# Shaping a minibinder against a DUF4340 protein

The starting design is a 63-residue minibinder that lays its second helix, and the loop leading into it, against a DUF4340 domain-containing protein from Anaerolineae.

Target: MNELIEVTYTSDAGSILPELQWHEEIIVNEDAVTFLRNGKTPDTKVNAGTWNVQTDEKTLQALFSALKNVDCANIKRIEPTDPPDGGGTETYILRFADETTCSLYFDPGTSYENGDFVVKPVQNFMQALAFPPEALNRYID

Starting binder: MLEKRKEIAKEILQKMFEESPFGKGNTLEYILFKAQIEMVESEEELREFMDFLFELFEERKRQ

Predicted starting complex, target first:
Amino acid sequence: MNELIEVTYTSDAGSILPELQWHEEIIVNEDAVTFLRNGKTPDTKVNAGTWNVQTDEKTLQALFSALKNVDCANIKRIEPTDPPDGGGTETYILRFADETTCSLYFDPGTSYENGDFVVKPVQNFMQALAFPPEALNRYID
Amino acid sequence: MLEKRKEIAKEILQKMFEESPFGKGNTLEYILFKAQIEMVESEEELREFMDFLFELFEERKRQ
């Protein structure tokens, strides 16, 4: 009934110069993997774009199979007591057919009880992706 | 020879991320840096990239 239809990973730069600040997303549905990167200013140094990312069907199916039965109610945010300075942020978002979502937001020092049921499958999946060479450099020469 | 040096560079990259205070917040960055190591075409390019990474991580420690 409550089918997983989309997985999104995001990554944002920490506190750095505005023209170097980036936002990156990997968006996964049953058919495709999209990677995008944006800068934050008109004079950005960021290599902005949107790319299709190659993977095989088995890798894609393994991701959705690992995540389809995740019990989002049992995933609990643990607030940092003394968060580190700097560092970027990450998000992991599962979107289901009934429009509900399961979202993990990692600012520096944050963890989630039972969060690895989402984090590890997504990280394993991303390590198997074949990024286009033109997307690898975060910054324009 | 270049491929052997790339494998060593990837091991160094892994250690740099494991020892970094920014660990979990850098998942995609690690993946992209690893792919960049794989795509270099010469030992000079590899050395320049690894020098960039060392300088980047040193700057992050000062933050």
């Amino acid at each position: 009934m409550n089918e997983l239809i989309e997985v999104t990973y995001t990554s944002d730069a920490g506190s750095i110069l505005p023209e170097l600040q980036w936002h990156e997303e990997i968006i996964v549905n049953e058919d495709a993997v999209t990677f995008l990167r944006n800068g934050k200013t008109p004079d950005t140094k960021v290599n902005a774009g949107t790319w299709n990312v190659q993977t095989d069907e088995k890798t894609l199916q393994a991701l959705f199979s690992a995540l389809k039965n995740v019990d989002c109610a049992n995933i609990k945010r643990i607030e940092p007591t003394d968060p580190p300075d700097g560092g970027g942020t990450e998000t992991y978002i599962l979107r289901f057919a009934d429009e509900t979502t399961c979202s993990l937001y990692f600012d520096p020092g944050t963890s989630y009880e039972n969060g690895d049921f989402v984090v590890k499958p997504v990280q394993n999946f991303m390590q198997a992706l074949a990024f286009p060479p033109e997307a690898l450099n975060r910054y324009i020469d | 020879m270049l491929e052997k040096r790339k494998e060593i560079a990837k091991e160094i990259l892994q250690k740099m991320f494991e020892e970094s205070p920014f660990g979990k917040g850098n998942t995609l960055e690690y993946i992209l840096f690893k792919a960049q190591i794989e795509m270099v075409e010469s030992e000079e390019e590899l050395r320049e990239f690894m020098d960039f990474l060392f300088e980047l991580f040193e700057e992050r420690k000062r933050q």

The binder's Leu28 nestles among the target's Tyr9, Glu24, Ile26, Phe35 and Phe131. Binder Ile31, Leu32, Ala35, Gln36 and Met39 follow the target surface from Met126 to Asn137, while Glu29 forms a salt bridge with target Arg138.

All structures and binding effects here are computed predictions, not measurements. Each mutant is built on and compared with the current lead, initially the starting design. Changes are always to the binder.

## 1. Positions 22 and 25

Q: What happens with Phe22 to Arg and Gly25 to Ser?

A: The pair is predicted to be harmless but no gain, so the lead stays. Phe22's packing on target Gly86 and Gly87 disappears, and neither new loop residue finds a lasting partner. Some hydrogen bonds elsewhere also go, suggesting these contacts contribute little here.

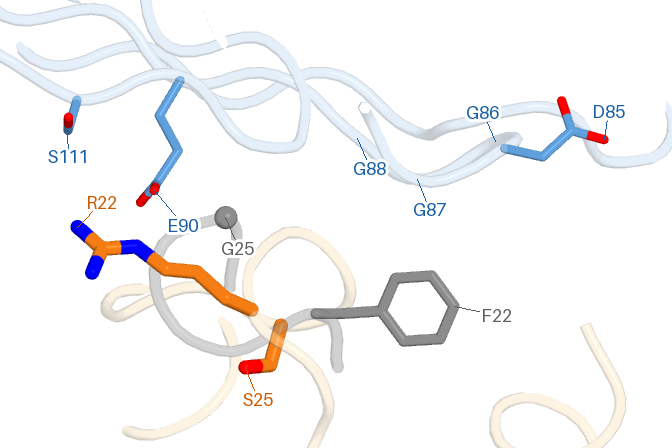
Phe22 to Arg and Gly25 to Ser near target Gly86, Gly87 and Glu90, with old side chains gray, new ones orange and target residues blue. The close-ups each come from a single predicted structure, whose polar contacts are dashed; the text follows the consensus of the predictions, so the two can differ.

## 2. Positions 24 and 39

Q: How about Lys24 to His with Met39 to Ala?

A: This is also predicted to be harmless, leaving the lead in place. Position 24 only grazes the target either way. Alanine gives up methionine's packing on target Pro133 and most of it on Leu136, so this end of the helix seems forgiving.

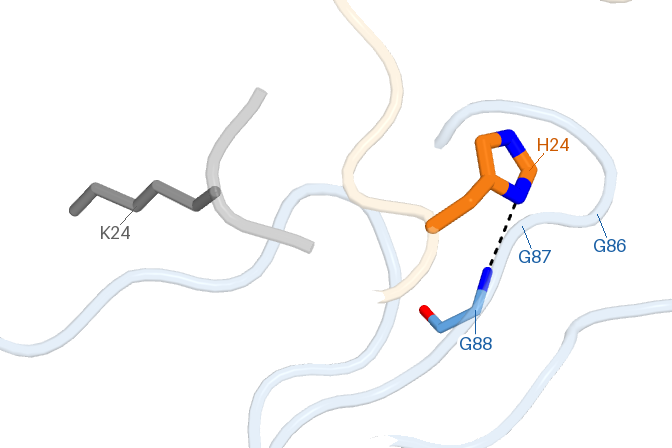
Lys24 to His near target Gly86, Gly87 and Gly88, with the old binder laid onto the new pose.

## 3. Positions 27 and 36

Q: What do Thr27 to Ile and Gln36 to Lys do?

A: They are predicted to be helpful, and this mutant becomes the current lead. Isoleucine trades threonine's hydrogen bonds with target Glu90 and Gln123 for packing on Tyr9, still touching Gln123. Lysine keeps glutamine's contacts with target Leu136 and Asn137. A nonpolar side chain may suit the aromatic Tyr9, though neither change is tested alone.

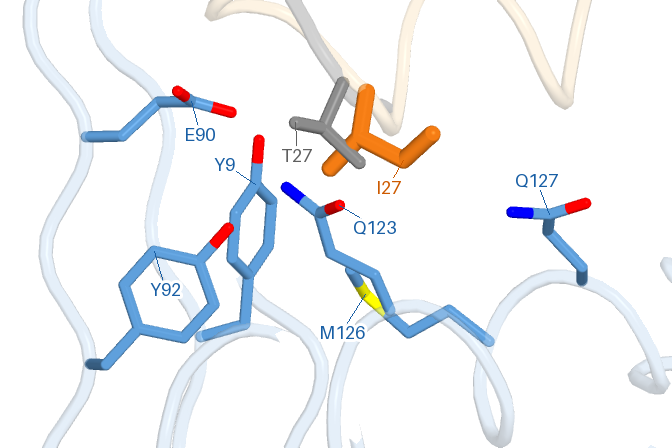
Thr27 to Ile among target Tyr9, Glu90 and Gln123.

## 4. Positions 26 and 32

Q: What comes of Asn26 to His and Leu32 to Pro?

A: The prediction is very harmful. Position 26 loses its hydrogen bond to target Ser11, and position 32 moves from target Phe131 to Leu136. The binder shifts, pulling its Leu28 off target Phe35 and Phe131. Proline lacks the backbone hydrogen that helices rely on and may distort this one.

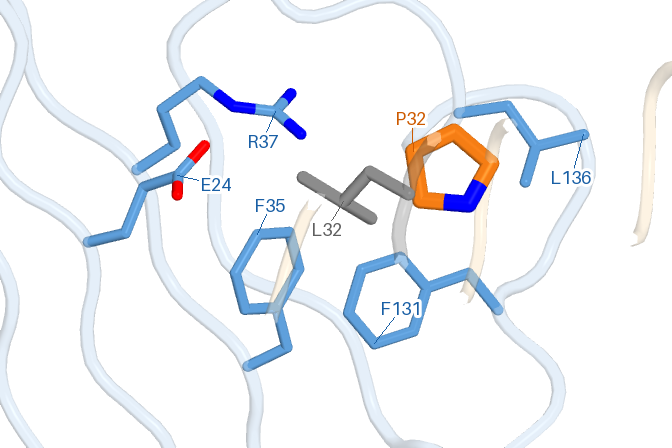
Leu32 to Pro near target Phe35, Phe131 and Leu136.

## 5. Positions 28 and 31

Q: How do Leu28 to Met and Ile31 to Phe fare?

A: Together they are predicted to be harmful. Methionine keeps most of leucine's neighbors but loses target Glu24. Phenylalanine holds target Met126 and Gln127 but loses Phe131, as does binder Leu32. Both replacements are hydrophobic, so shape probably matters too.

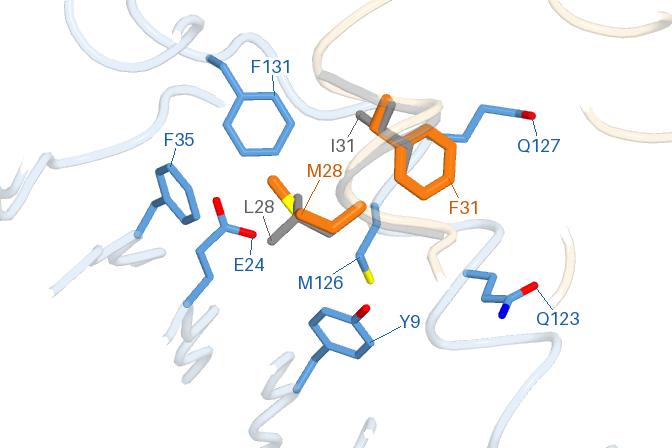
Leu28 to Met and Ile31 to Phe among target Tyr9, Glu24, Met126 and Phe131.

## 6. Positions 32 and 36

Q: And Leu32 to Met with Lys36 to Glu?

A: This mutant is predicted to be harmful. Methionine adds target Phe35 and Leu136 to the existing Phe131 contact, but glutamate drops lysine's hydrogen bond to target Asn137, and binder Met39 leaves Leu136. Those losses may outweigh the extra packing.

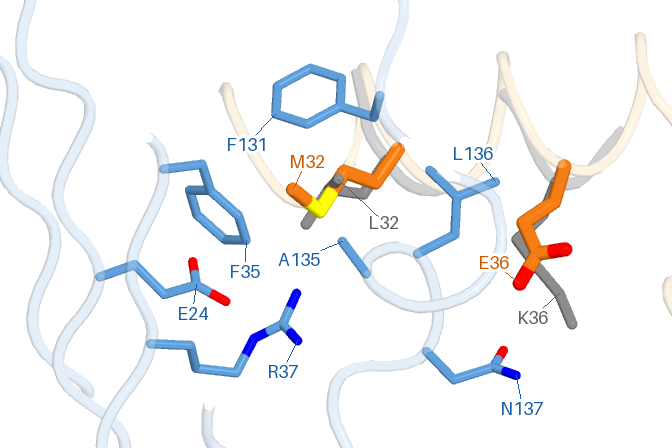
Leu32 to Met and Lys36 to Glu near target Phe35, Phe131, Leu136 and Asn137.

## 7. Positions 26 and 36

Q: What follows from Asn26 to Arg and Lys36 to Tyr?

A: A harmful effect is predicted. Arginine merely brushes target Glu90, where asparagine bonded to Ser11. Tyrosine rests on target Asn137 without lysine's hydrogen bond or its packing on Leu136. Either loss could be responsible.

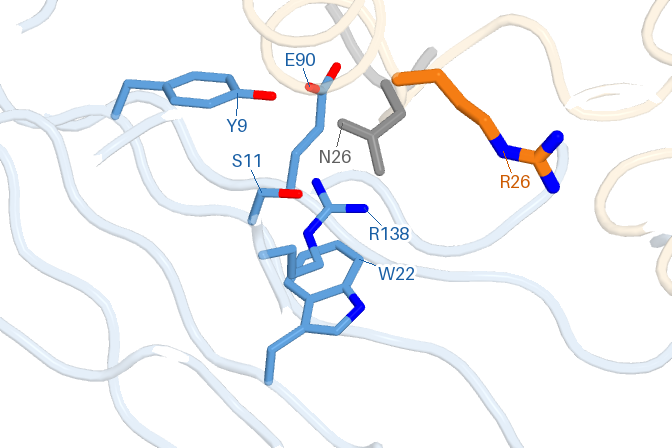
Asn26 to Arg near target Ser11 and Glu90.

## 8. Positions 29 and 35

Q: What about Glu29 to Asp and Ala35 to Pro?

A: These are predicted to be strongly harmful. The shorter aspartate keeps the salt bridge to target Arg138 but no longer packs against it. Proline still touches target Leu136, yet binder Met39, a turn further on, loses Pro133 and Leu136. A disturbed helix is a plausible cause.

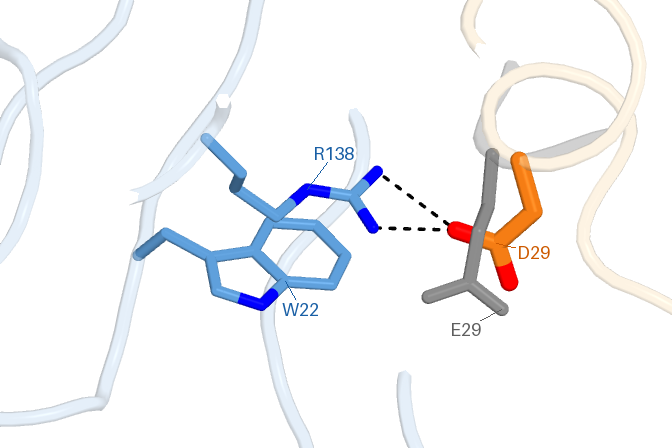
Glu29 to Asp near target Trp22 and Arg138.

## 9. Positions 22, 34 and 52

Q: What happens with Phe22 to Pro, Lys34 to Arg and Phe52 to Tyr?

A: The trio is predicted to be helpful and carries forward as the current lead. Phe22 had only skimmed target Gly87, whereas proline packs on Pro84 and Pro108, and binder Gly23 gains a backbone hydrogen bond with target Gly88. Proline's rigidity may steady this loop. Arginine hydrogen-bonds to target Gln127, which lysine did not engage, while position 52 stays out of contact. The changes share the credit.

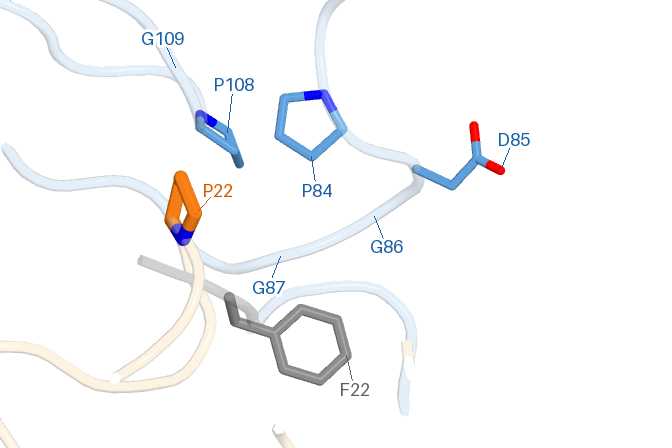
Phe22 to Pro near target Pro84, Gly87 and Pro108.

## 10. Positions 35 and 36

Q: How do Ala35 to Asp and Lys36 to Gln compare?

A: Predicted to be helpful, both join the current lead. Aspartate packs on target Leu136 as alanine did. Glutamine also stays against Leu136, but hydrogen-bonds to its backbone where lysine bonded to Asn137. That amide-to-backbone bond may help; the contacts show no clear benefit from aspartate.

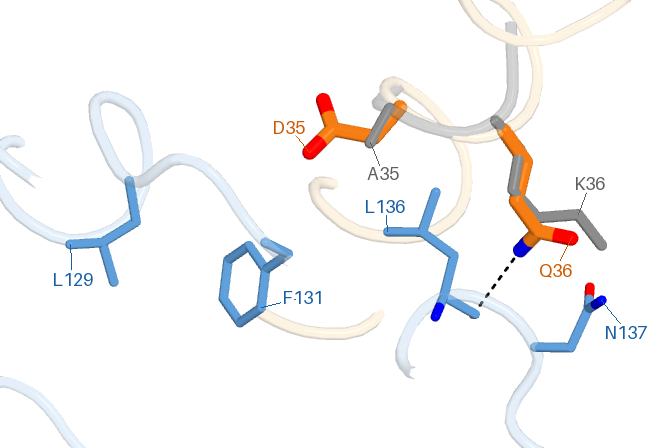
Ala35 to Asp and Lys36 to Gln near target Leu136 and Asn137.

## 11. Positions 29 and 36

Q: What do Glu29 to Asn and Gln36 to Asp bring?

A: The result is predicted to be very harmful. Neutral asparagine reduces the salt bridge and packing with target Arg138 to a hydrogen bond. Aspartate touches target Leu136 but, unlike glutamine, cannot donate a hydrogen bond to its backbone. The bond between binder Gly23 and target Gly88 also goes.

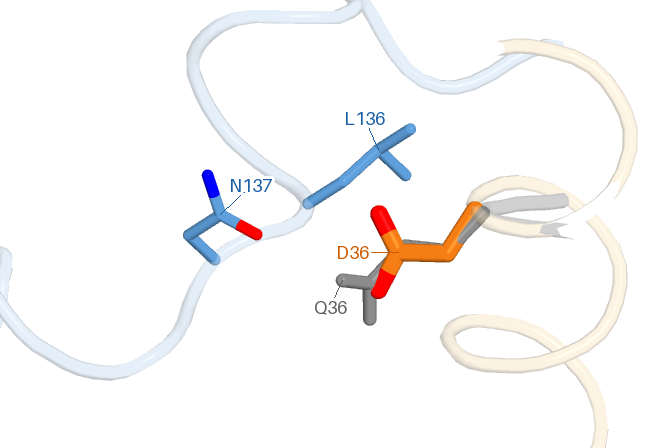
Gln36 to Asp beside target Leu136 and Asn137.

## 12. Positions 28, 32 and 34

Q: What is the effect of Leu28 to Tyr, Leu32 to Tyr and Arg34 to Gly?

A: It is predicted to be severely harmful. No reliable binding arrangement emerges, so the new contacts are unknown. Tyrosines may crowd the space both leucines filled around target Phe131, while glycine removes the side chain that bonded to target Gln127 and tends to weaken helices.

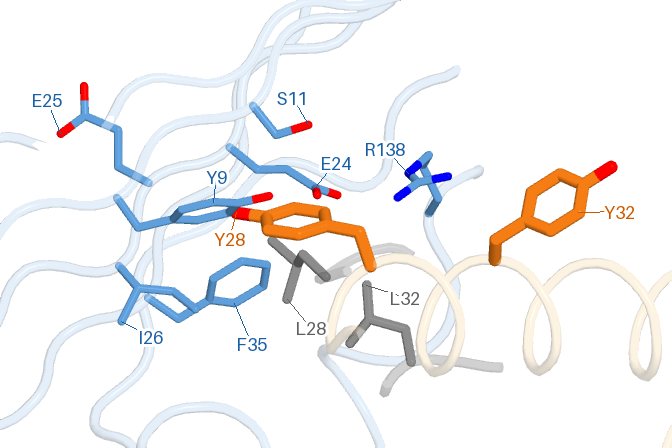
Leu28 to Tyr and Leu32 to Tyr near target Tyr9, Glu24, Ile26 and Phe35.

## 13. Positions 26 and 31

Q: And Asn26 to Tyr with Ile31 to Trp?

A: This pair too is predicted to be very harmful, with the binder's placement left uncertain. In the lead, Asn26 rests on target Glu90, and Ile31 fits against Met126, Gln127 and Phe131. The large rings may not fit, though no dependable contacts confirm this.

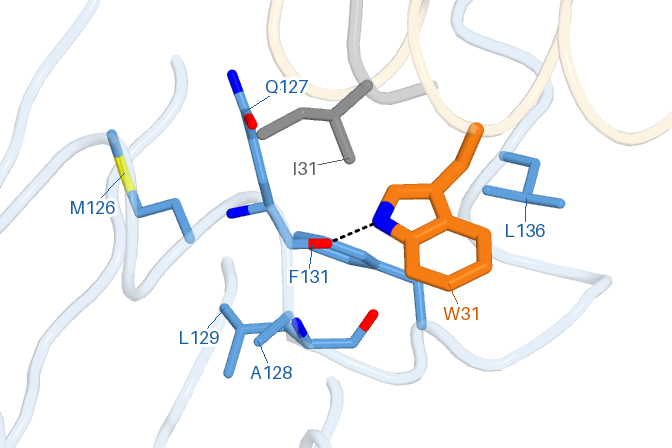
Ile31 to Trp near target Met126, Gln127 and Phe131.

## 14. Positions 31 and 36

Q: How do Ile31 to Ser and Gln36 to Val turn out?

A: Strongly harmful, according to the prediction. The binder sits differently, with serine leaving target Met126 and Gln127 and hydrogen-bonding to the backbone of Leu129 and Phe131. Valine loses glutamine's hold on target Leu136. The new polar bonds apparently cannot make up for what is lost.

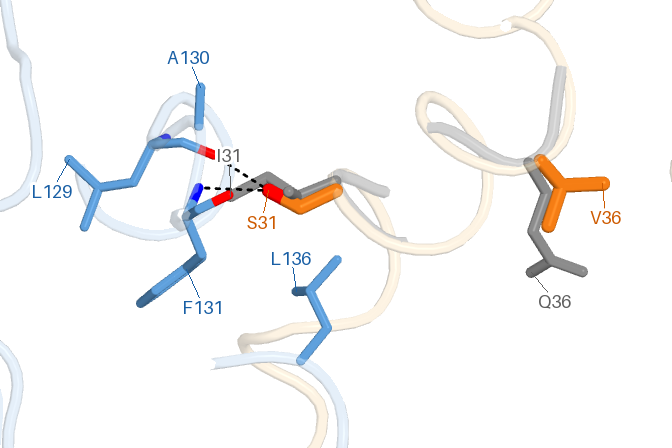
Ile31 to Ser and Gln36 to Val near target Leu129, Phe131 and Leu136, with the old binder laid onto the new pose.

## 15. Positions 22 and 27

Q: What comes of Pro22 to Leu and Ile27 to Trp?

A: The mutant is predicted to be very harmful. Leucine loses target Pro108 and scarcely reaches Pro84, and binder Gly23 releases target Gly88. Trp27 gains hydrogen bonds with target Glu90 and Gln123 but gives up Tyr9. A looser loop and poorer fit could both contribute.

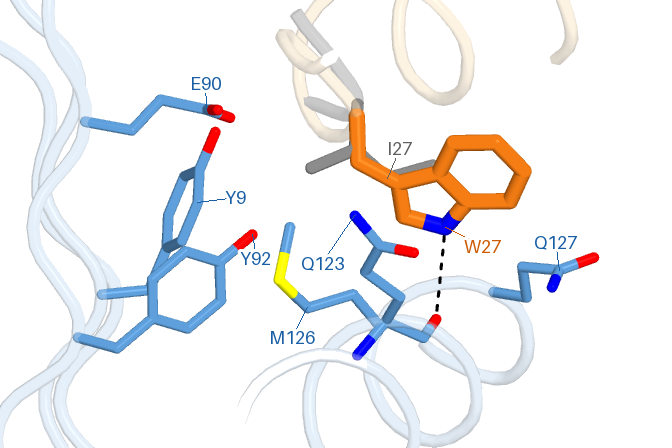
Ile27 to Trp among target Tyr9, Glu90, Gln123 and Gln127.

## 16. Positions 22 and 34

Q: What about Pro22 to Gln and Arg34 to Tyr?

A: Both together are predicted to be strongly harmful. Neither new residue keeps hold of the target, so the packing on its Pro84 and Pro108 and the bond to its Gln127 backbone vanish. Binder Gly23 again loses target Gly88, consistent with proline organizing the loop.

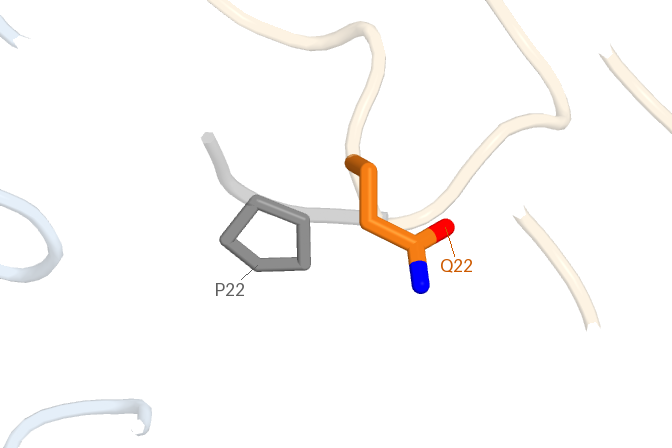
Pro22 to Gln, with the old binder laid onto the new pose and no target residue close enough to draw.

## 17. Positions 22 and 28

Q: How do Pro22 to Arg and Leu28 to Tyr fare?

A: A very harmful outcome is predicted. Tyrosine keeps leucine's neighbors and adds hydrogen bonds to target Ser11 and Glu24, but binder Ile27 loses target Tyr9. Arginine makes no lasting contact, and binder Gly23 lets go of target Gly88. Arginine seemed tolerable in mutant 1, but there it replaced phenylalanine, with no such loop bond to lose.

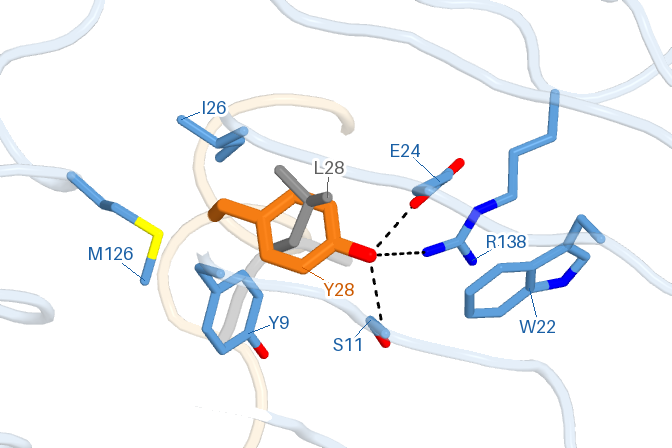
Leu28 to Tyr among target Tyr9, Ser11, Glu24 and Ile26.

## The best design and what this target wants

Mutant 10 is the best overall, predicted to bind far better than the start, with a confidently modelled interface. It carries Phe22 to Pro, Thr27 to Ile, Lys34 to Arg, Ala35 to Asp and Phe52 to Tyr, with position 36 back at glutamine.

Final binder: MLEKRKEIAKEILQKMFEESPPGKGNILEYILFRDQIEMVESEEELREFMDYLFELFEERKRQ

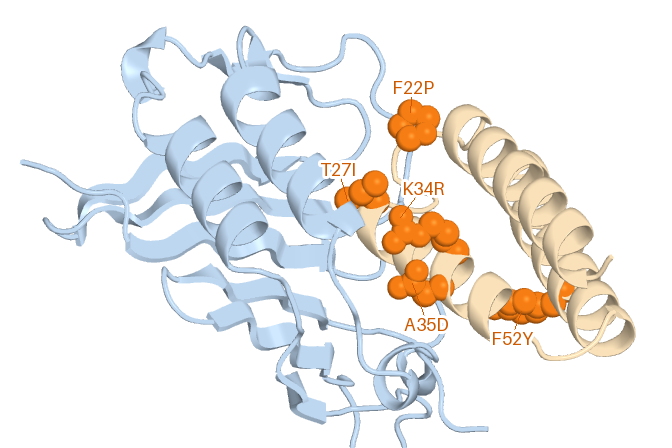
The final complex, with the target pale blue, the binder pale orange and side chains that differ from the start as orange spheres.

The predictions favor a core of medium-sized, branched hydrophobic side chains. Binder Ile27, Leu28, Ile31 and Leu32 together cover target Tyr9, Ile26, Phe35, Met126 and Phe131.

Around that core, they favor binder Glu29 paired with target Arg138, and long hydrogen-bond donors, Arg34 and Gln36, reaching the backbone of target Gln127 and Leu136. In the binder's loop, they favor Pro22 against target Pro84 and Pro108, with Gly23 bonded to Gly88. Binder positions 24, 25 and 39 look more permissive.

Because changes came in groups, individual preferences remain inferences. Still, the predictions argue against proline within the binding helix, aromatic rings in the core, larger residues at 26, shorter ones at 29, acids at 36, and giving up Pro22.